# Changing an antibody Fv against an HDIG domain-containing metalloprotein

The target was an HDIG domain-containing metalloprotein from Eubacteriales, possibly one domain of it: MTVEKKLFHVIDDHLLHEKHPSAYLNEISVLPKFEKYPFNMLLDLKKTEQDPFHHPEGDVWNHTMLVIDEAAKRKMESVNPKVFMWAALLHDIGKPAATKLRRGK

The starting antibody Fv was: VH: EVQLVESGGGLVQPGGSLRLSCAASGFTFSDYDMVWVRQAPGKGLEWVAFINRDGRSIYYADTMKGRFTISRDNSKNTLYLQMNSLRAEDTAVYYCTRSVLSTFDLDVWGQGTLVTVSS VL: DIQMTQSPSSLSASVGDRVTITCSASSSVPPVYWYQQKPGKSPKPWIYRTSNLYSGVPSRFSGSGSGTDFTLTISSLQPEDFATYYCQHTFAYEYTFGQGTKVEIK

Modelled complex:
Amino acid sequence: MTVEKKLFHVIDDHLLHEKHPSAYLNEISVLPKFEKYPFNMLLDLKKTEQDPFHHPEGDVWNHTMLVIDEAAKRKMESVNPKVFMWAALLHDIGKPAATKLRRGK
Amino acid sequence: EVQLVESGGGLVQPGGSLRLSCAASGFTFSDYDMVWVRQAPGKGLEWVAFINRDGRSIYYADTMKGRFTISRDNSKNTLYLQMNSLRAEDTAVYYCTRSVLSTFDLDVWGQGTLVTVSS
Amino acid sequence: DIQMTQSPSSLSASVGDRVTITCSASSSVPPVYWYQQKPGKSPKPWIYRTSNLYSGVPSRFSGSGSGTDFTLTISSLQPEDFATYYCQHTFAYEYTFGQGTKVEIK
């Protein structure tokens, strides 16, 4: 099994089973293995600023970490908690590219 | 009180098989990932296998690949290690351990069960 | 795979000495864990997430480090600290232990 596939399984387990899945994601986000495709797309969220008035947490990564922890409180209300949590994690994955195209937004 | 108690160790000839059990009590077993760790006499700690709480993720150390099978029965609060094709280098005390998913520390250890592989 | 190397393999020191044990990873790792093991006993959790003491661990123990290099320090060695200490790291559900450092009292 590839490192990427193993890491997907670990993230999936944290999303499904943890109260605060953001703790693990913050921890691994600084490791070299997380800098490779496809996980580097999540890291790009750290470099994408948001309006501080509407998102006082700063960058898109911090916003995403708050979203997945809030989603974790409600995941058992979903028909498919796995899909629900992955959707929460990935909801802004396109935002870095879109912000760049709109000149820093 | 949180407790892990291993059993099933003993003397076995090379090429033989043993099944280890670990009885868990004092906590909600199905909420925790579990790990086997072994220690050969006079040697250090060596990871053997991991199984997550729902049994969906299972990983082995390379040296055990193909010979050992970790499993769990959450209805019986029991962790298992099926060991096949045993070799002299598998001689060790085998520890059942509880893994805390959020931090990956092994926070509860059993007393261990000795497996001796000798002709 | 990430290797964890402890240094020294063994040491002998007097009561009251400051003792430092190092644990080096072959590449950058998340926070590491330390275990104390006395002869004939199971390992005990000692330090979690690099620097946090488990309940009941004496305050003379401390942990520090980041990236590839981690330390366990005993500020004033006591006779009950005779033991072997192991560092541990986990990545992708694979657990790696250092080879251990045996601490003996002179």

The site was mostly helical. It combined acidic residues (Asp12, Asp13, Glu18, Glu27), histidines (His9, His14, His17), hydrophobic side chains (Leu7, Val10, Leu31) and lysines (Lys6, Lys33, Lys82).

Binder residues carry H: for the heavy chain or L: for the light chain, and target residues have no prefix. Numbering is sequential along each chain. All structures and binding outcomes described here were computed rather than measured. Each mutant was built on the best design so far and replaced it only if predicted to be better.

## 1. H:Y59E/H:S102D

H:Tyr59 in CDR-H2 lay against Met1 and Lys6, while H:Ser102 in CDR-H3 grazed His14 and Glu18. The mutant was predicted to bind far less tightly than the starting design. No reliable binding geometry emerged. Lost aromatic packing or a new negative charge near Glu18 could have been responsible.

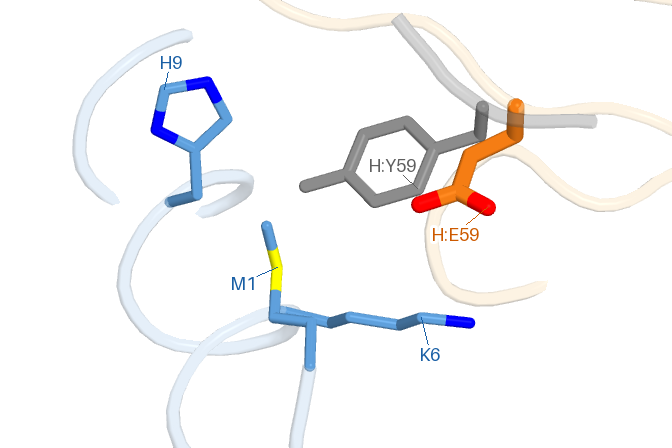
H:Y59E beside Met1, Lys6 and His9, with the old side chain gray, the new one orange and target residues blue. Here and below, any dashes link polar atoms that lie close in one sampled model; the text goes by what most predictions agree on, which may be fewer bonds.

## 2. H:D54R

H:Asp54 in CDR-H2 formed a hydrogen bond with His17. Once this change was made, the binder was expected to grip more loosely. The arginine could not be placed with confidence, but its positive charge or bulk may have suited the histidine poorly.

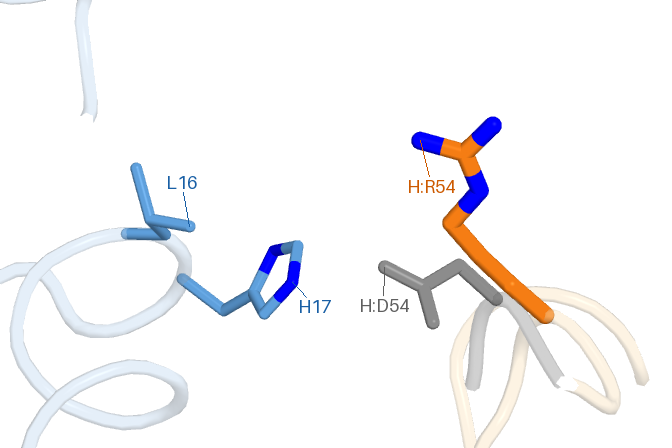
H:D54R with Leu16 and His17.

## 3. H:Y59H

This change put a smaller ring where H:Tyr59 met Met1 and Lys6. The modelled interface was plausibly as stable as before. Histidine kept only the Met1 contact, L:Tyr93 gained one with His9, and H:Arg53 lost its salt bridge to Glu18. Another ring apparently sufficed here.

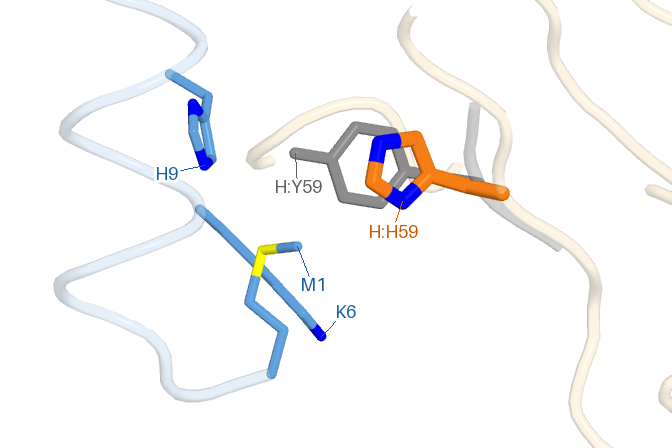
H:Y59H with Met1, Lys6 and His9.

## 4. H:L101N/L:R49N

H:Leu101 in CDR-H3 rested on His14 and Glu18, and L:Arg49 in CDR-L2 formed a salt bridge with Glu27. With both changes, the prediction was for far less avid binding. The complex was too uncertain to interpret. Asparagine offers neither leucine's hydrophobic surface nor arginine's reach and charge, so either loss could have mattered.

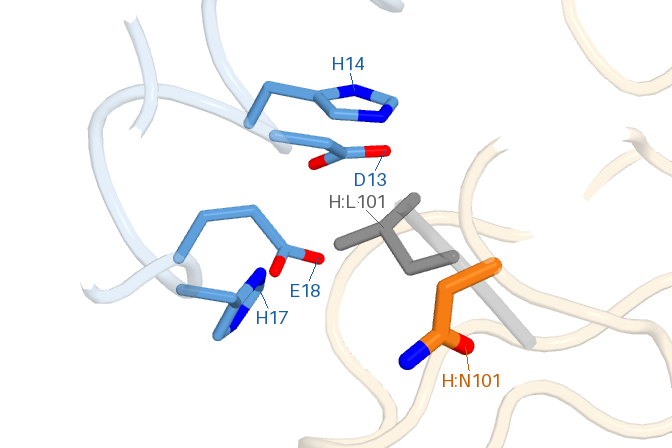
H:L101N with Asp13, His14, His17 and Glu18.

## 5. L:R49Y

Here L:Arg49, the partner of Glu27, was changed alone. The mutant was predicted to bind about as well as the best design so far. Tyrosine lay against Glu27 and hydrogen-bonded to it, probably compensating for the missing ion pair. The bridge from H:Arg53 to Glu18 again disappeared.

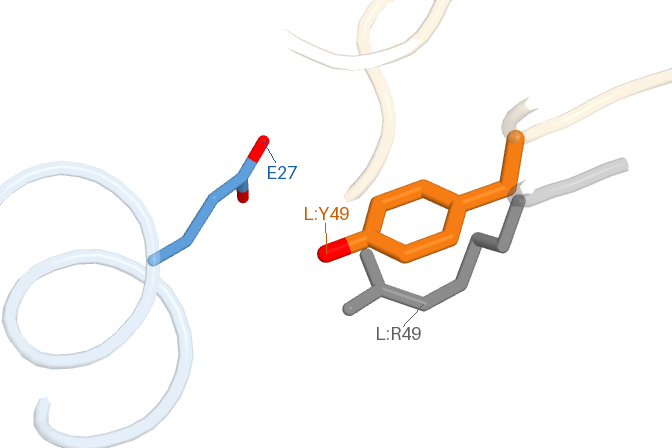
L:R49Y with Glu27.

## 6. H:D54S/L:P30W

H:Asp54 hydrogen-bonded to His17, and L:Pro30 in CDR-L1 sat against Glu27 and Leu31. Once both were replaced, the computed grip was far looser. No dependable pose was found. Tryptophan may have been too large for proline's place, though this pair alone could not separate crowding from loss of the hydrogen bond.

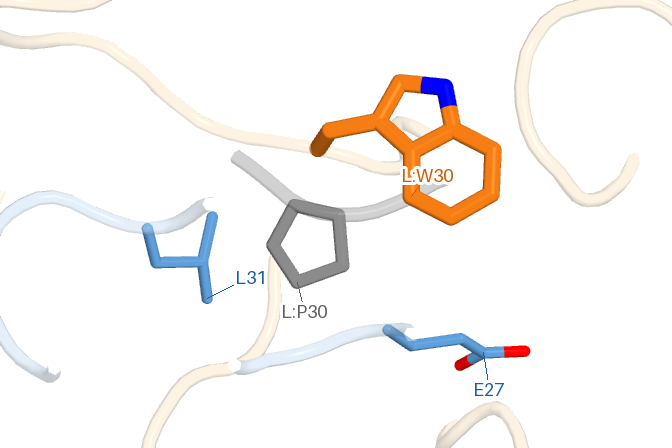
L:P30W with Glu27 and Leu31.

## 7. H:R53N

H:Arg53 in CDR-H2 lay along His17 and paired with Glu18. The interface after this change was predicted to be far less stable, and its geometry was uncertain. Since mutants 3 and 5 had shed the salt bridge without net cost, lost packing on His17 seemed the likelier cause.

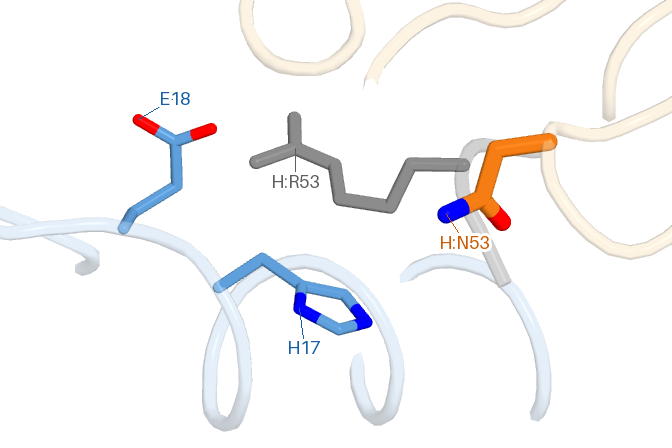
H:R53N with His17 and Glu18.

## 8. H:R56K

H:Arg56 in CDR-H2 formed salt bridges with Asp12 and Asp13 but stood near the similarly charged Lys82. With lysine, the binder was expected to bind much as before. The new side chain made no persistent target contact, suggesting that arginine's attractions and repulsion had roughly cancelled.

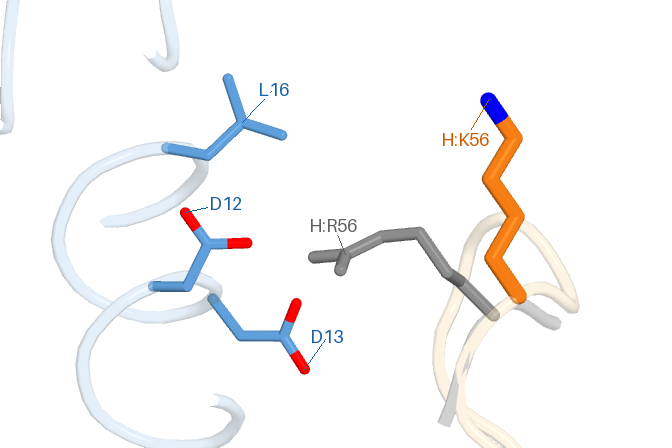
H:R56K with Asp12, Asp13 and Leu16.

## 9. H:S102I

H:Ser102 only brushed His14 and Glu18. The isoleucine mutant was predicted to bind far less tightly than the best design so far. No trustworthy pose was available to explain this, but a branched side chain may have crowded the site or disturbed CDR-H3.

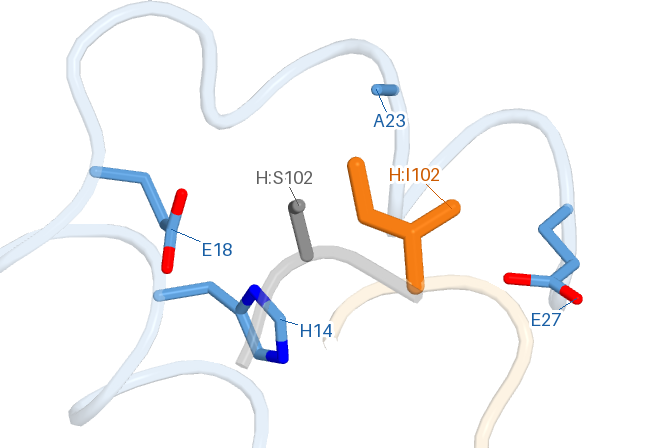
H:S102I with His14, Glu18, Ala23 and Glu27.

## 10. L:F91Y/L:Y93F

In CDR-L3, L:Phe91 contacted Leu7, Leu31 and Lys33, while L:Tyr93 covered Val10 and Asp13 and hydrogen-bonded to the latter. Once the residues were swapped, the expected grip was far looser. Modelling gave no clear arrangement. Burying a hydroxyl among leucines, removing one from Asp13, or both could have been costly.

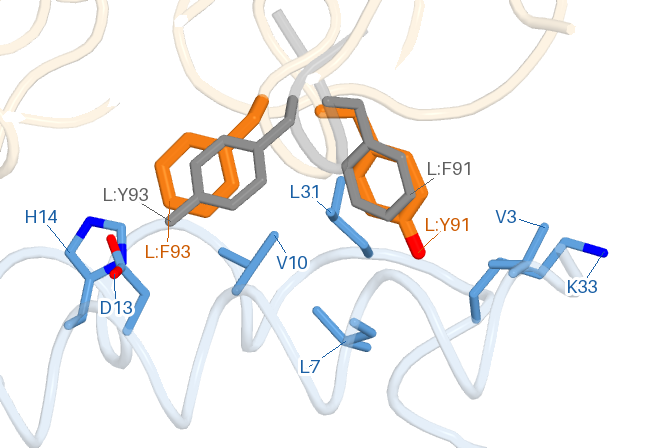
L:F91Y/L:Y93F with Leu7, Val10, Asp13, Leu31 and Lys33.

## 11. H:R56E

This change reversed the charge of H:Arg56, which bridged Asp12 and Asp13 close to Lys82. The modelled interface was plausibly more stable, and the change was carried forward. Glutamate touched Lys82 only lightly, while H:Arg53 lost its Glu18 bridge and L:Tyr93 its packing on Asp13. Relief of repulsion from Lys82 may have helped, although the contacts did not fully explain the gain.

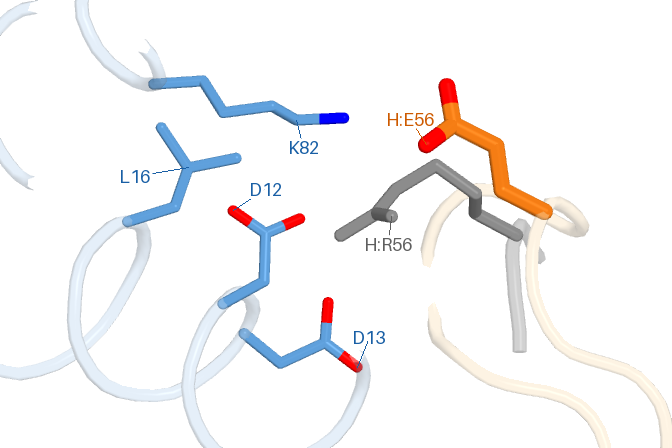
H:R56E with Asp12, Asp13, Leu16 and Lys82.

## 12. H:Y59N/H:L101Y

H:Tyr59 rested on Met1 and Lys6. H:Leu101 now contacted Asp13, His14 and Glu18, with a backbone hydrogen bond to His14. With both replaced, predicted binding was far less avid than with H:R56E alone. The pose was unresolved, and either removing the ring at H:59 or forcing one into H:101 might have been to blame.

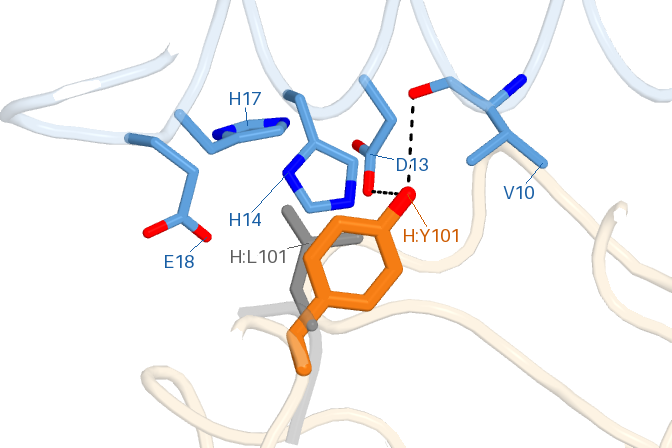
H:L101Y with Val10, Asp13, His14, His17 and Glu18.

## 13. H:N52H/H:L101Y/L:S28Q

H:Asn52 in CDR-H2 hydrogen-bonded to Asp13, H:Leu101 lay against Asp13, His14 and Glu18, and L:Ser28 in CDR-L1 touched Pro32. The mutant was expected to bind far less tightly. It yielded no reliable contacts. Sharing H:L101Y with mutant 12 cast suspicion on the bulky tyrosine, but neither mutant isolated it.

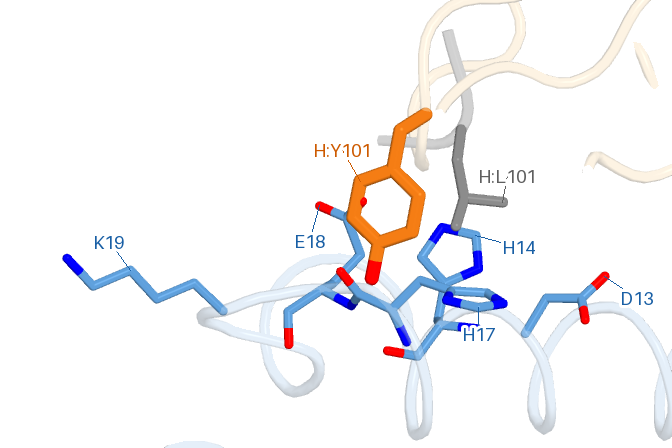
H:L101Y laid onto the earlier design's pose, with Asp13, His14, His17 and Glu18.

## 14. H:S57Y/H:F104E

H:Ser57 in CDR-H2 skimmed His9 and Asp13, while H:Phe104 in CDR-H3 packed against Val10, His14 and Tyr24. Once both were changed, the binder was predicted to grip more tightly, and both changes were kept.

H:Tyr57 spread over His9, Asp12 and Asp13 and hydrogen-bonded to Asp12. H:Tyr59 gained a hydrogen bond to His9, and L:Tyr93 regained its Asp13 packing. In contrast, H:Glu104 gave up the ring's contacts and sat near the negative Glu27, H:Glu56 neared Asp12, and H:Leu101 lost its backbone bond. The added tyrosine surface may have outweighed these apparent costs, but neither change was tested alone.

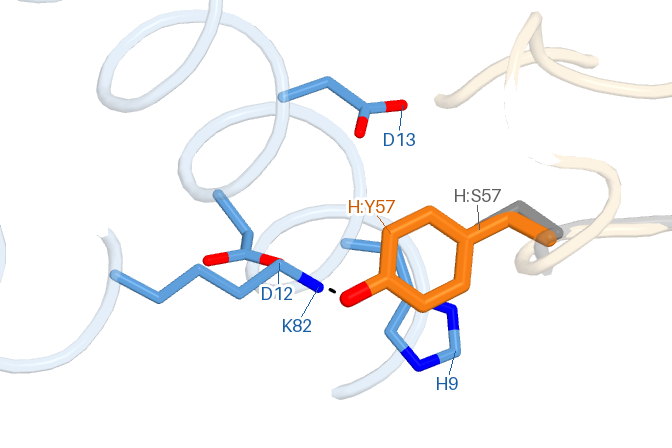
H:S57Y with His9, Asp12, Asp13 and Lys82.

## 15. H:D54S

By now H:Asp54 scarcely reached His17. The computed interface with serine was about as stable as before, and the change was not kept. Serine made no lasting contact, so the aspartate had probably contributed little. This pointed to L:P30W as the liability in mutant 6, although the background differed.

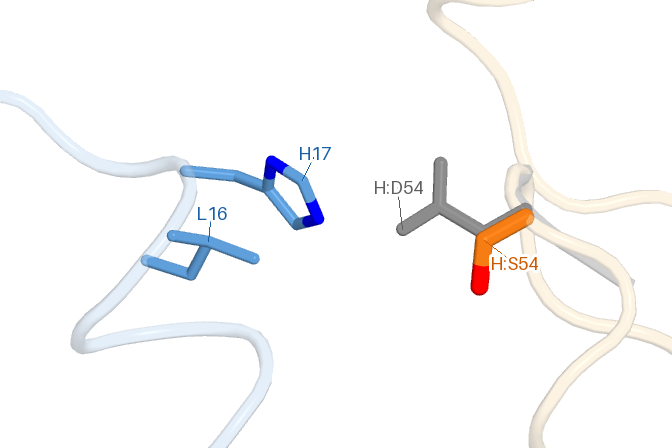
H:D54S with Leu16 and His17.

## 16. H:D54E/L:P30L/L:P31N

H:Asp54 grazed His17, while in CDR-L1, L:Pro30 rested on Leu31 and L:Pro31 brushed Glu27. With these changes, the binder was expected to bind more avidly, and all were carried forward. H:Glu54 hydrogen-bonded to His17 despite approaching the negative Asp13. L:Leu30 covered both Glu27 and Leu31, and L:Asn31 hydrogen-bonded to Glu27. Greater reach seemed to close gaps, though no single change could be credited.

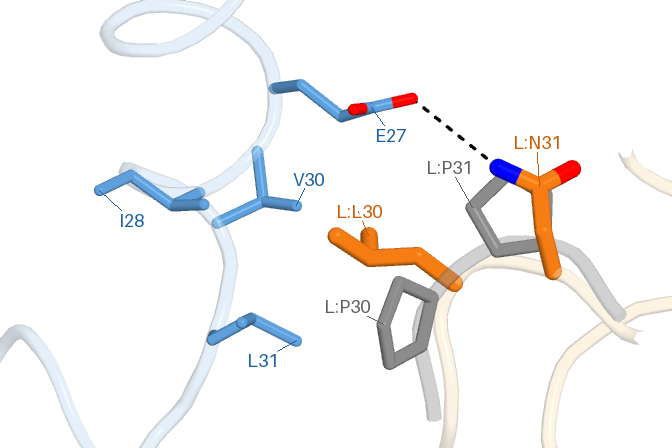
L:P30L/L:P31N with Glu27, Ile28, Val30 and Leu31.

## 17. H:R53N

In this background, H:Arg53 lay against His17 without bridging to Glu18. The mutant was predicted to bind less tightly than the best design so far. Asparagine traded that packing for a hydrogen bond to His17, while H:Glu54 lost its own bond to His17 and its closeness to Asp13. As in mutant 7, arginine's long packing surface appeared to matter.

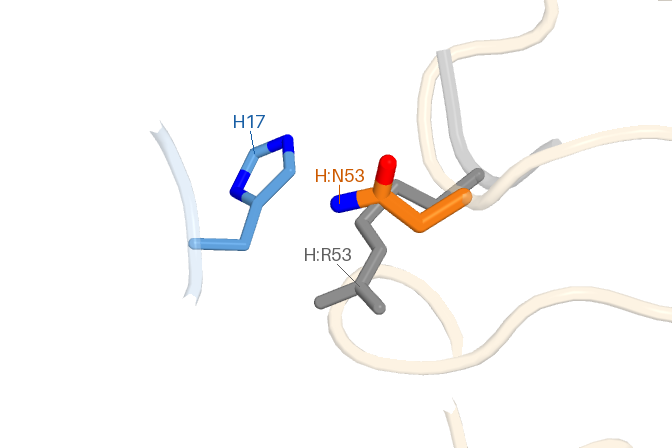
H:R53N with His17.

## The final design and what the target favored

The best design overall was mutant 16, carrying H:D54E/H:R56E/H:S57Y/H:F104E/L:P30L/L:P31N. It had a confidently modelled interface and was predicted to bind far better than the starting Fv.

Its sequence was: VH: EVQLVESGGGLVQPGGSLRLSCAASGFTFSDYDMVWVRQAPGKGLEWVAFINREGEYIYYADTMKGRFTISRDNSKNTLYLQMNSLRAEDTAVYYCTRSVLSTEDLDVWGQGTLVTVSS VL: DIQMTQSPSSLSASVGDRVTITCSASSSVLNVYWYQQKPGKSPKPWIYRTSNLYSGVPSRFSGSGSGTDFTLTISSLQPEDFATYYCQHTFAYEYTFGQGTKVEIK

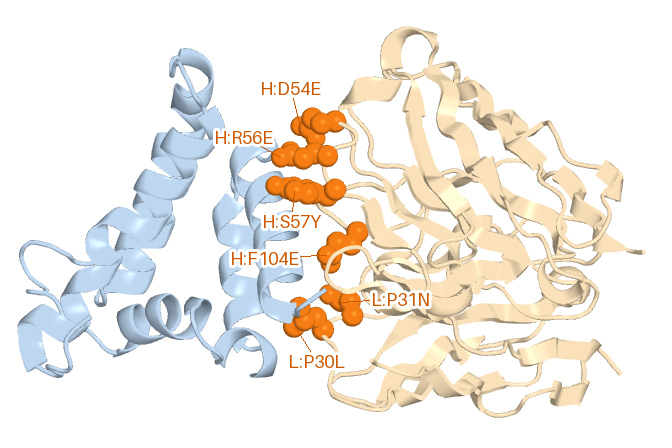
The final complex, with the target pale blue, the binder pale orange and side chains that differ from the start as orange spheres.

The predictions favored packing combined with hydrogen bonds over simply matching the target's acids with positive charges. In CDR-H2, this meant a long arginine at H:53 against His17, glutamate at H:56, which finally formed a salt bridge with Lys82, and aromatic rings at H:57 and H:59 around His9. H:Asn52 and H:Glu54 supplied hydrogen bonds to Asp13 and His17, respectively. In CDR-H3, leucine at H:101 and a small serine at H:102 were preferred, whereas the value of H:Glu104 remained unknown.

On the light chain, the favored design set hydrophobic L:Leu30 and L:Phe91 against Leu31, L:Tyr93 against Val10 and Asp13, and L:Glu94 against Lys6. Glu27 took polar partners, namely asparagine at L:31 and arginine or tyrosine at L:49.

The predictions argued against shortening H:53 to asparagine, placing arginine at H:54 or enlarging H:102. Less certainly, because the changes came in combinations, they also disfavored asparagine or tyrosine at H:101, tryptophan at L:30, loss of the ring at H:59 and swapping the aromatic residues at L:91 and L:93.